Designing a nanobody against an Xcc1710-like domain

The site on this Xcc1710-like domain-containing protein from Pseudomonadota posed a mixed chemical problem. Nonpolar side chains lay among glutamates across a helix and a neighboring strand, so a binder had to cover a greasy surface without leaving charges or backbone polar groups buried and unpaired. All structures and binding outcomes described here were computed, not measured.

Target sequence: MKIDLDTTPDDHYRIDAYQGGLISINGEHYTSSLIISPGKVIPDWPPSVFTDLASQHIEQIIQLKPEIIILGTGQQLYFPAPELIARIFEFEIGFEVMDTGAACRCYNLLASDKRNVAAGLIMIQP

Starting nanobody sequence: QVQLVESGGGLVQAEGSLRLSCLVSGDRFNYYAMGWYRQAPGKQREFVARIILDVLPKYADSVRGRFTISKDNSKKTLYLQMGSLQPEDTAVYYCRLLGLFSYWGQGTQVTVSS

Predicted starting complex, target first:
Amino acid sequence: MKIDLDTTPDDHYRIDAYQGGLISINGEHYTSSLIISPGKVIPDWPPSVFTDLASQHIEQIIQLKPEIIILGTGQQLYFPAPELIARIFEFEIGFEVMDTGAACRCYNLLASDKRNVAAGLIMIQP
Amino acid sequence: QVQLVESGGGLVQAEGSLRLSCLVSGDRFNYYAMGWYRQAPGKQREFVARIILDVLPKYADSVRGRFTISKDNSKKTLYLQMGSLQPEDTAVYYCRLLGLFSYWGQGTQVTVSS
């Protein structure tokens, strides 16, 4: 199933659509996990599934110096180890975890509200 | 909207104890990180203690061993048990809930007399 999102023109990266195996951002298709922020898309983010997630992957997102991090865990919601959350909080960054579909929608909302949000999106499996 | 209301502050003599409470209204009490910060006159607000996922407490070096953070989920209340209080602990103490956004209480005054 493909979920089309609002594509109203904007001055930042927006997620156009998502489905199993695919995320579309500003007309471009991505087939691997990725990091998105208003000013940058980092493709080929290493975690293919939630259990791949480790501290170095979170550090990649932190390095963008966001105000807020959203973590999309794939098809289902999974909670990261407390130690990873503590790491984010030590930088005074807001944080929420959700399934990747919800993360796509939440990212778009916050980016449209001019927030400095970064989302790590683990790809939804086909 | 989330509201945070601190209580339990007051005047206490050095070496005394106080327990601060932070009552959380709204549906965000079980967010990932909650904590206490304090601000003394003429100083910047500083970290005191936090707890993550009910199990990972962390403390500022200046309070480690004297203060204990805890939660009661059924009462939607965060606590700070403060022991061996010193005049340097005098400050307004603020409760903080951090999730997608940061929420702060209005603060409660703690005054430690010498």

Residues were numbered sequentially along each chain, not by an antibody scheme. At the start, the binder's CDR1 met the target's Phe79, Phe89 and Glu96, CDR2 lay against the helix bearing Pro82, and CDR3 ran beside the strand at Phe95. Each variant was built from, and compared with, the best design so far, called the current lead.

Swapping leucine 53 to glycine in CDR2 left the ranking about the same, and the current lead stayed. The leucine had rested on the target's Pro82 and Ile85, whereas glycine only grazed Pro82. New helix contacts from the binder's Ile52 and Leu56 may have compensated.

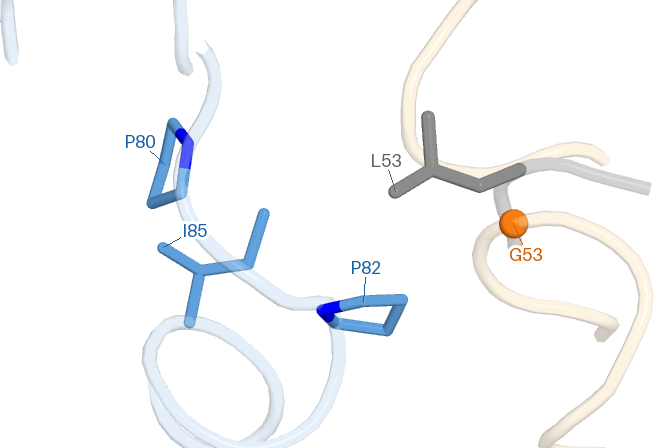
Leucine 53 to glycine is shown near target Pro82 and Ile85, with the old side chain gray, the new residue orange and the target blue. The close-ups each come from a single predicted structure, whose polar contacts are dashed; the text follows the consensus of the predictions, so the two can differ.

A variant combining isoleucine 52 to phenylalanine and leucine 53 to asparagine ranked lower. These CDR2 residues had covered the target's Pro82, Ile85, Ala86 and Phe89, but the variant could not be placed reliably. Added bulk or polarity may have suited that nonpolar face poorly.

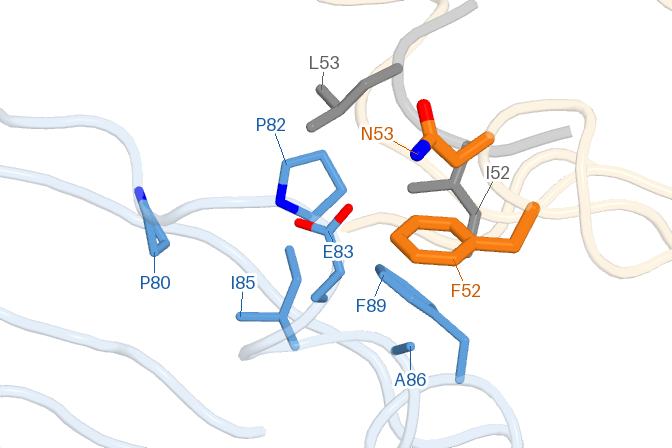
Isoleucine 52 to phenylalanine and leucine 53 to asparagine appear beside target Pro82, Ile85 and Phe89.

In CDR3, glycine 99 to aspartate with leucine 100 to asparagine was predicted to destabilize the complex greatly. Both original residues had formed backbone hydrogen bonds with the target's Phe95. No trustworthy pose emerged, so repulsion between the aspartate and the target's Glu96 remained only a possible cause.

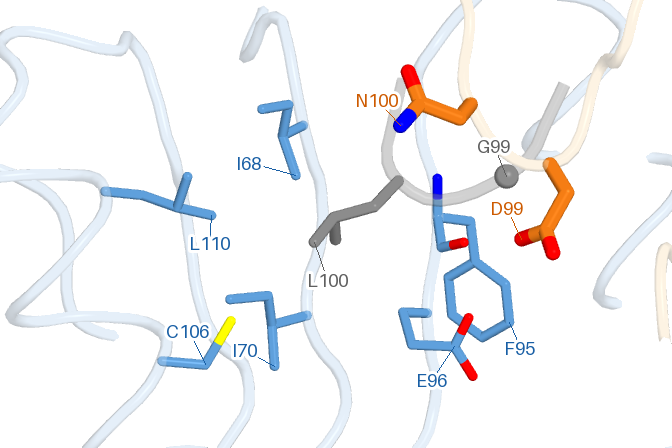
Glycine 99 to aspartate and leucine 100 to asparagine are overlaid on the earlier pose near target Ile68, Phe95 and Glu96.

Leucine 98 to phenylalanine plus glycine 99 to tyrosine ranked far lower. The leucine had touched the target's Phe89, and the glycine had paired with Phe95. The new binding mode was uncertain, but two aromatic rings might have crowded this close approach between backbones.

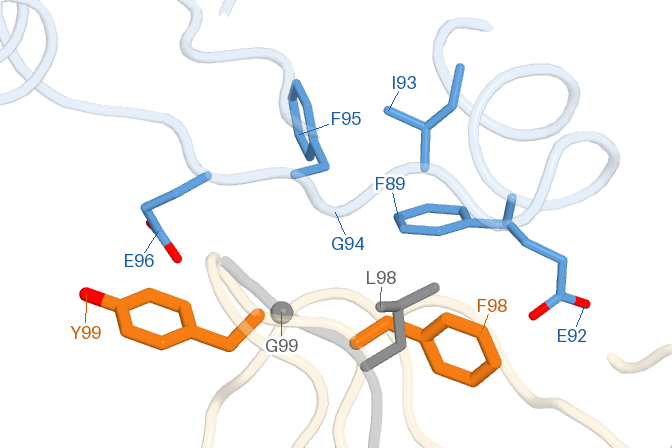
Leucine 98 to phenylalanine and glycine 99 to tyrosine are drawn with target Phe89, Gly94 and Phe95.

With leucine 98 to glutamine alone, the design was expected to be a much stronger binder, and it became the current lead. Glutamine still lay against the target's Phe89. The binder's Ile52 traded target Phe89 for Pro82, its Leu56 reached target Glu83, and its Phe101 left target Leu110. These shifts did not readily explain so large a gain, though an amide may have suited the polar surroundings of the target's Glu92 loop.

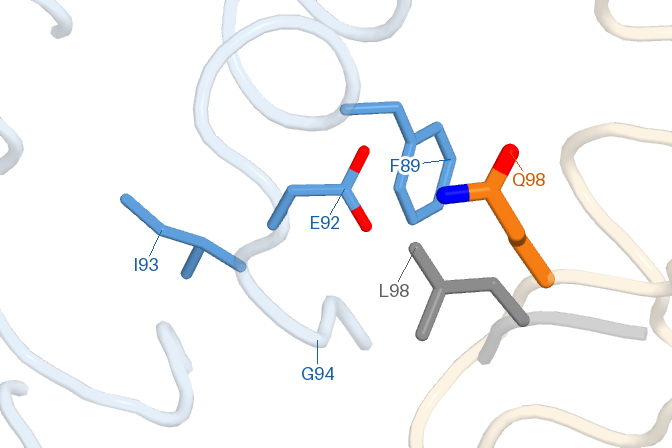
Leucine 98 to glutamine is shown beside target Phe89 and Glu92.

Leucine 53 to methionine with phenylalanine 101 to isoleucine ranked higher, and both swaps were kept. Methionine preserved the contacts with the target's Pro82 and Ile85. In CDR3, the phenylalanine had only brushed target Arg115, and isoleucine found no lasting partner. The binder's Arg50 gained a salt bridge to target Glu92, which may have helped, but neither swap could be credited alone.

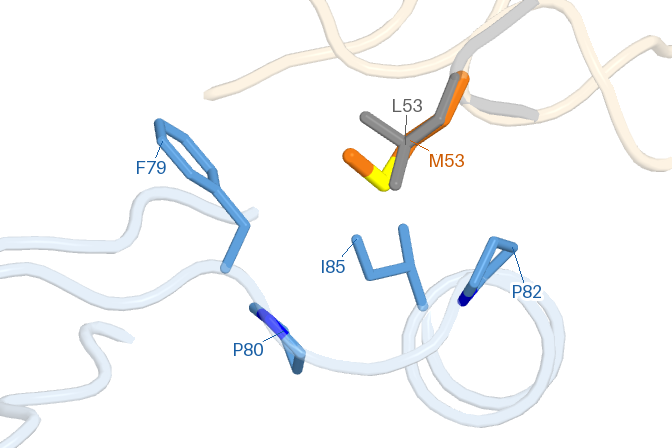
Leucine 53 to methionine appears with target Phe79, Pro82 and Ile85.

A variant carrying isoleucine 52 to tyrosine, leucine 56 to arginine, glycine 99 to tyrosine and leucine 100 to valine ranked far lower. The first two positions had contacted the target's helix around Pro82, and the others its strand at Phe95. Without a dependable structure, the loss could not be traced to either region.

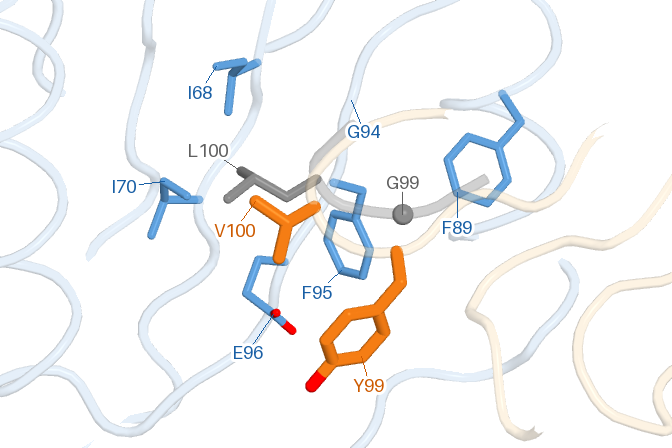
Glycine 99 to tyrosine and leucine 100 to valine are superimposed on the earlier pose near target Ile68, Phe95 and Glu96.

Together, alanine 33 to leucine, isoleucine 52 to methionine, methionine 53 to tyrosine and glutamine 98 to threonine were expected to give a much weaker binder. Positions 33 and 98 had met the target's Phe89, while 52 and 53 had covered Pro82 and Ile85. Crowding along the helix was plausible, but the pose was too uncertain to tell.

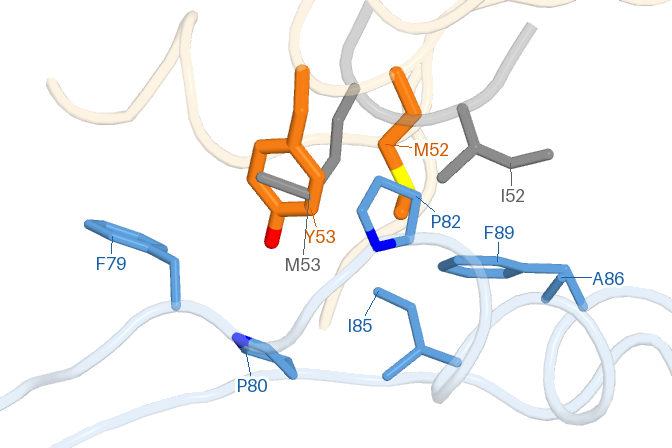
Isoleucine 52 to methionine and methionine 53 to tyrosine are drawn near target Phe79, Pro82 and Ile85.

Arginine 28 to threonine, asparagine 30 to glycine, methionine 34 to isoleucine and isoleucine 52 to valine were jointly predicted to stabilize the complex, and all entered the current lead. In CDR1, positions 28 and 34 had no persistent target contact before or after, and position 30 still just skimmed target Glu96. Valine retained isoleucine's contacts with the target's Pro82, Ile85 and Ala86, and the binder's Lys58 now also reached that alanine. With so little altered at the interface, loop shape may have contributed.

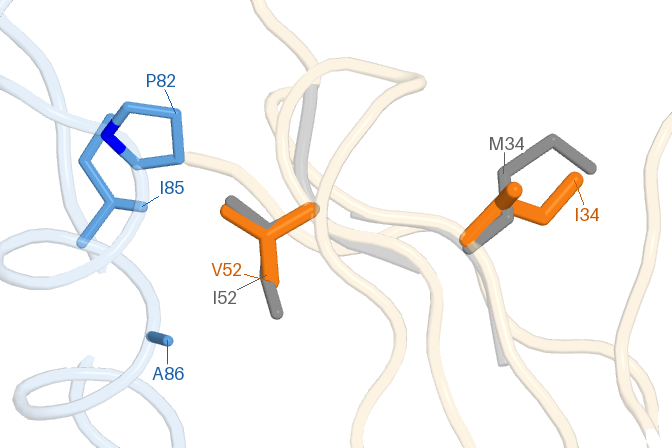
Isoleucine 52 to valine and methionine 34 to isoleucine are shown with target Pro82, Ile85 and Ala86.

Pairing glycine 30 to serine with leucine 56 to glutamine gave a variant that ranked far lower. Serine, like glycine, hardly met the target's Glu96, while glutamine gave up leucine's packing against Pro82 and Glu83. The binder's framework Tyr37 lost its hydrogen bond to target Glu92, and binder Arg50 and Lys58 lost helix contacts. Removing nonpolar cover at position 56 may have loosened the wider interface.

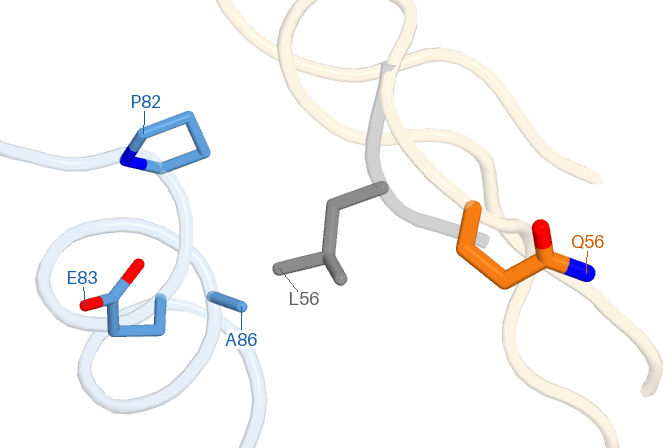
Leucine 56 to glutamine appears beside target Pro82, Glu83 and Ala86.

Glycine 30 to arginine with alanine 33 to phenylalanine was predicted to destabilize the complex severely. Where glycine had scarcely touched the target, arginine leaned on Phe79, formed a salt bridge with Glu96 and hydrogen-bonded to the Val97 backbone. Position 33 still met target Phe89. However, the binder's Tyr32 lost target Phe79 and Ile85, suggesting that the new contacts came at the expense of more valuable packing.

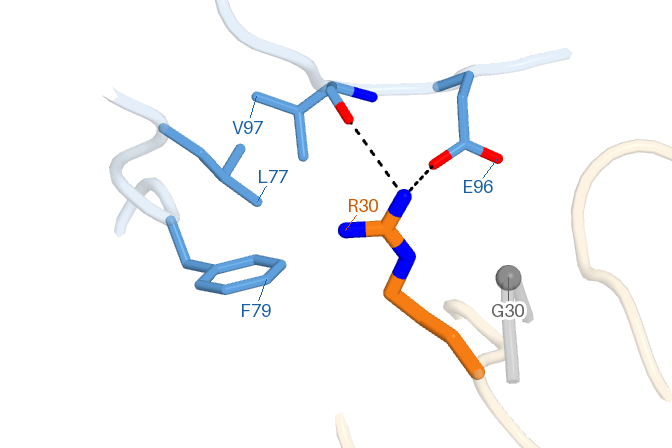
Glycine 30 to arginine is drawn with target Phe79, Glu96 and Val97.

The variant with tyrosine 32 to phenylalanine, valine 52 to isoleucine, arginine 96 to methionine and leucine 100 to phenylalanine was expected to be a far weaker binder. Position 32 lost its contact with target Ile85 and its hydrogen bond to target Glu96. The target's Glu92 lost both its salt bridge to binder Arg96 and its hydrogen bond to binder Tyr37. Positions 52 and 100 gained target Phe89 and Leu110, respectively, but extra nonpolar contact apparently could not repay the loss of polar partners.

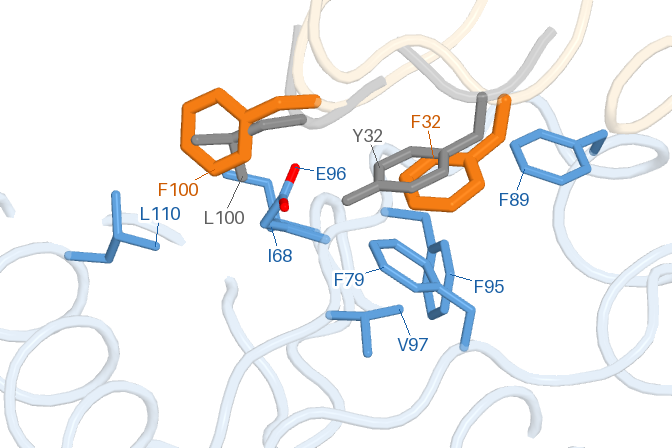
Tyrosine 32 to phenylalanine and leucine 100 to phenylalanine are shown among target Ile68, Phe79, Glu96 and Leu110.

Tyrosine 32 to glutamate, methionine 53 to valine, leucine 56 to phenylalanine and glycine 99 to leucine together ranked far lower. The tyrosine had spanned the target's helix and strand, the CDR2 residues had covered Pro82, and the glycine had bonded to Phe95. No reliable arrangement was found, though an acid near target Glu96 was one likely liability.

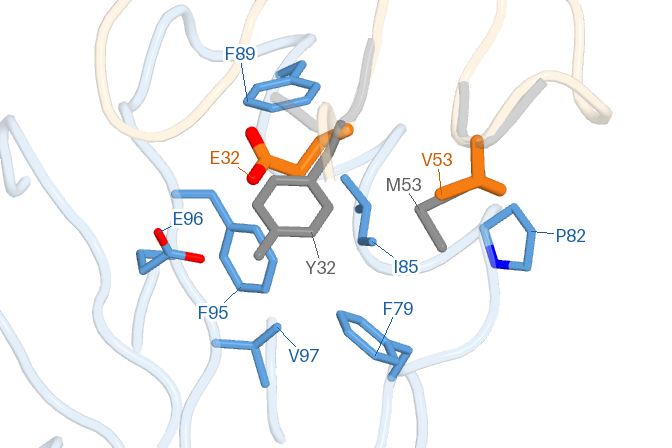
Tyrosine 32 to glutamate and methionine 53 to valine are laid over the earlier pose near target Phe79, Ile85 and Glu96.

On its own, leucine 56 to serine was predicted to destabilize the complex. Leucine had covered the target's Pro82 and Glu83, whereas serine only brushed Glu83, and the binder's Lys58 lost target Ala86. This isolated swap supported the idea that position 56 needed nonpolar reach.

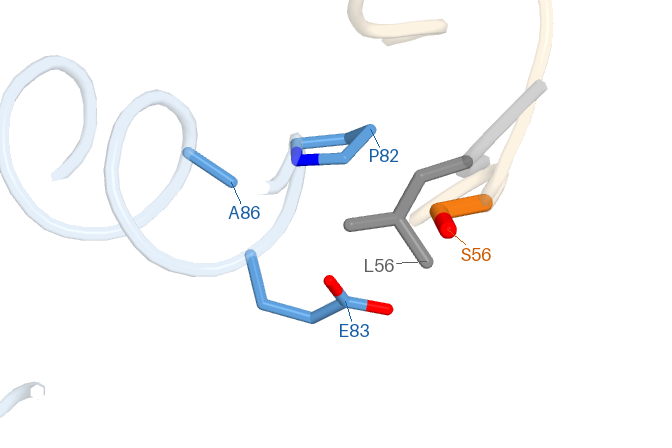
Leucine 56 to serine appears near target Pro82, Glu83 and Ala86.

Combining arginine 50 to isoleucine, valine 52 to glutamate, methionine 53 to valine and glutamine 98 to tryptophan was expected to make a much weaker binder. All four original residues had touched the target's helix, and the arginine had also paired with target Glu92. The variant had no convincing pose, perhaps because it removed that pairing and set a charge against nonpolar surface.

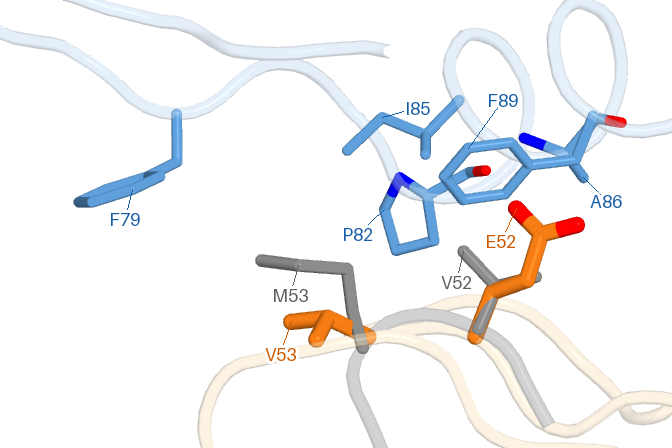
Valine 52 to glutamate and methionine 53 to valine are placed on the earlier pose beside target Pro82, Ile85 and Ala86.

Methionine 53 to phenylalanine ranked lower. Both side chains contacted the target's Phe79, Pro82 and Ile85, but the binder's Tyr32 lost its hold on that isoleucine. A rigid ring may have shared the space less easily than flexible methionine.

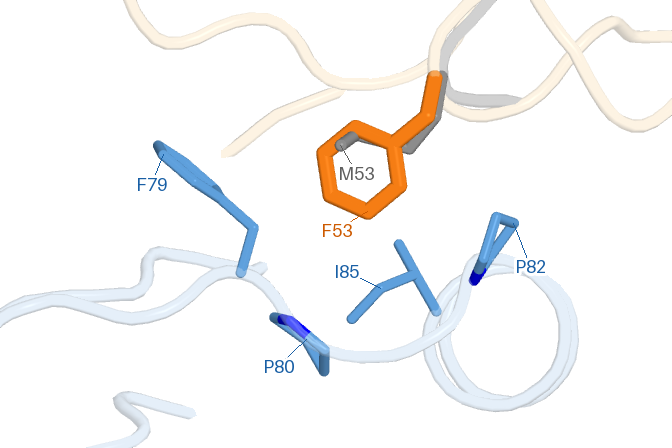
Methionine 53 to phenylalanine is drawn against target Phe79, Pro82 and Ile85.

Leucine 56 to isoleucine with glutamine 98 to arginine was predicted to destabilize the complex. Isoleucine kept the contacts with target Pro82 and Glu83, while arginine stayed on target Phe89 and added hydrogen bonds to the backbone there and at Phe91. Despite further gains elsewhere, the binder's Tyr37 lost its bond to target Glu92 and its Lys58 left target Ala86, losses that may have outweighed the additions.

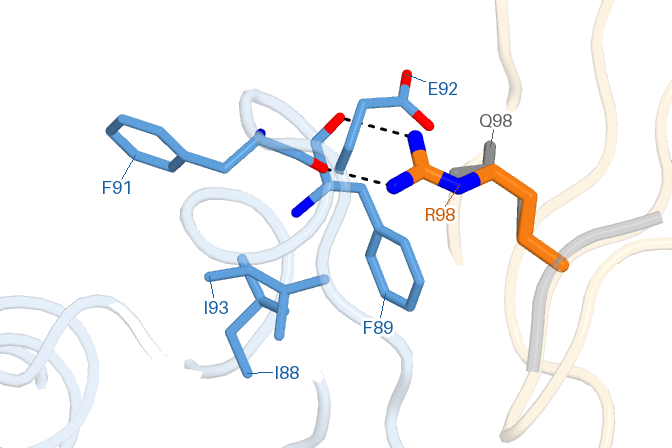
Glutamine 98 to arginine is shown beside target Phe89, Phe91 and Glu92.

The best design overall carried the new residues Thr28, Gly30, Ile34, Val52, Met53, Gln98 and Ile101. It ranked far higher than the start, and its interface was predicted with confidence.

Final nanobody sequence: QVQLVESGGGLVQAEGSLRLSCLVSGDTFGYYAIGWYRQAPGKQREFVARIVMDVLPKYADSVRGRFTISKDNSKKTLYLQMGSLQPEDTAVYYCRLQGLISYWGQGTQVTVSS

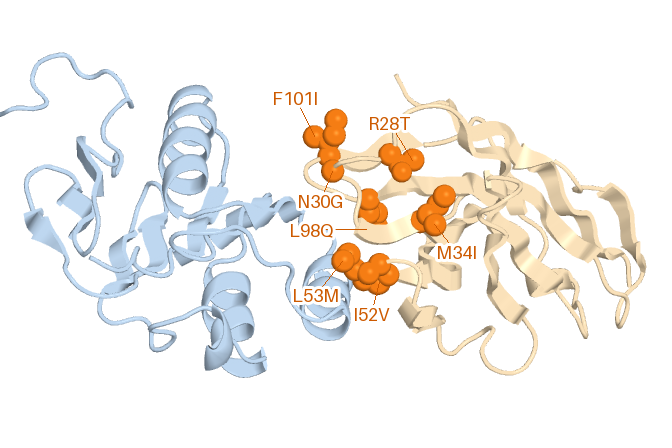
The whole final complex is shown with the target pale blue, the binder pale orange and the side chains that differ from the start as orange spheres.

The predictions favored aliphatic cover for the target's helix around Pro82, supplied by the binder's Val52, Met53 and Leu56, although position 53 tolerated glycine. Against target Phe89, they favored a small Ala33 and especially Gln98, the only swap to improve the ranking in isolation. The target's acids were best given partners: binder Tyr37, Arg50 and Arg96 for Glu92, and the broadly packed binder Tyr32 for Glu96. The binder's Gly99 and Leu100 supplied backbone pairing with target Phe95, and every variant altering either ranked far lower, though always with several swaps at once. The changes to avoid, by these predictions, were polar residues at position 56, aromatic bulk along the helix, and new contacts that cost Tyr32 its packing or the target's glutamates their partners.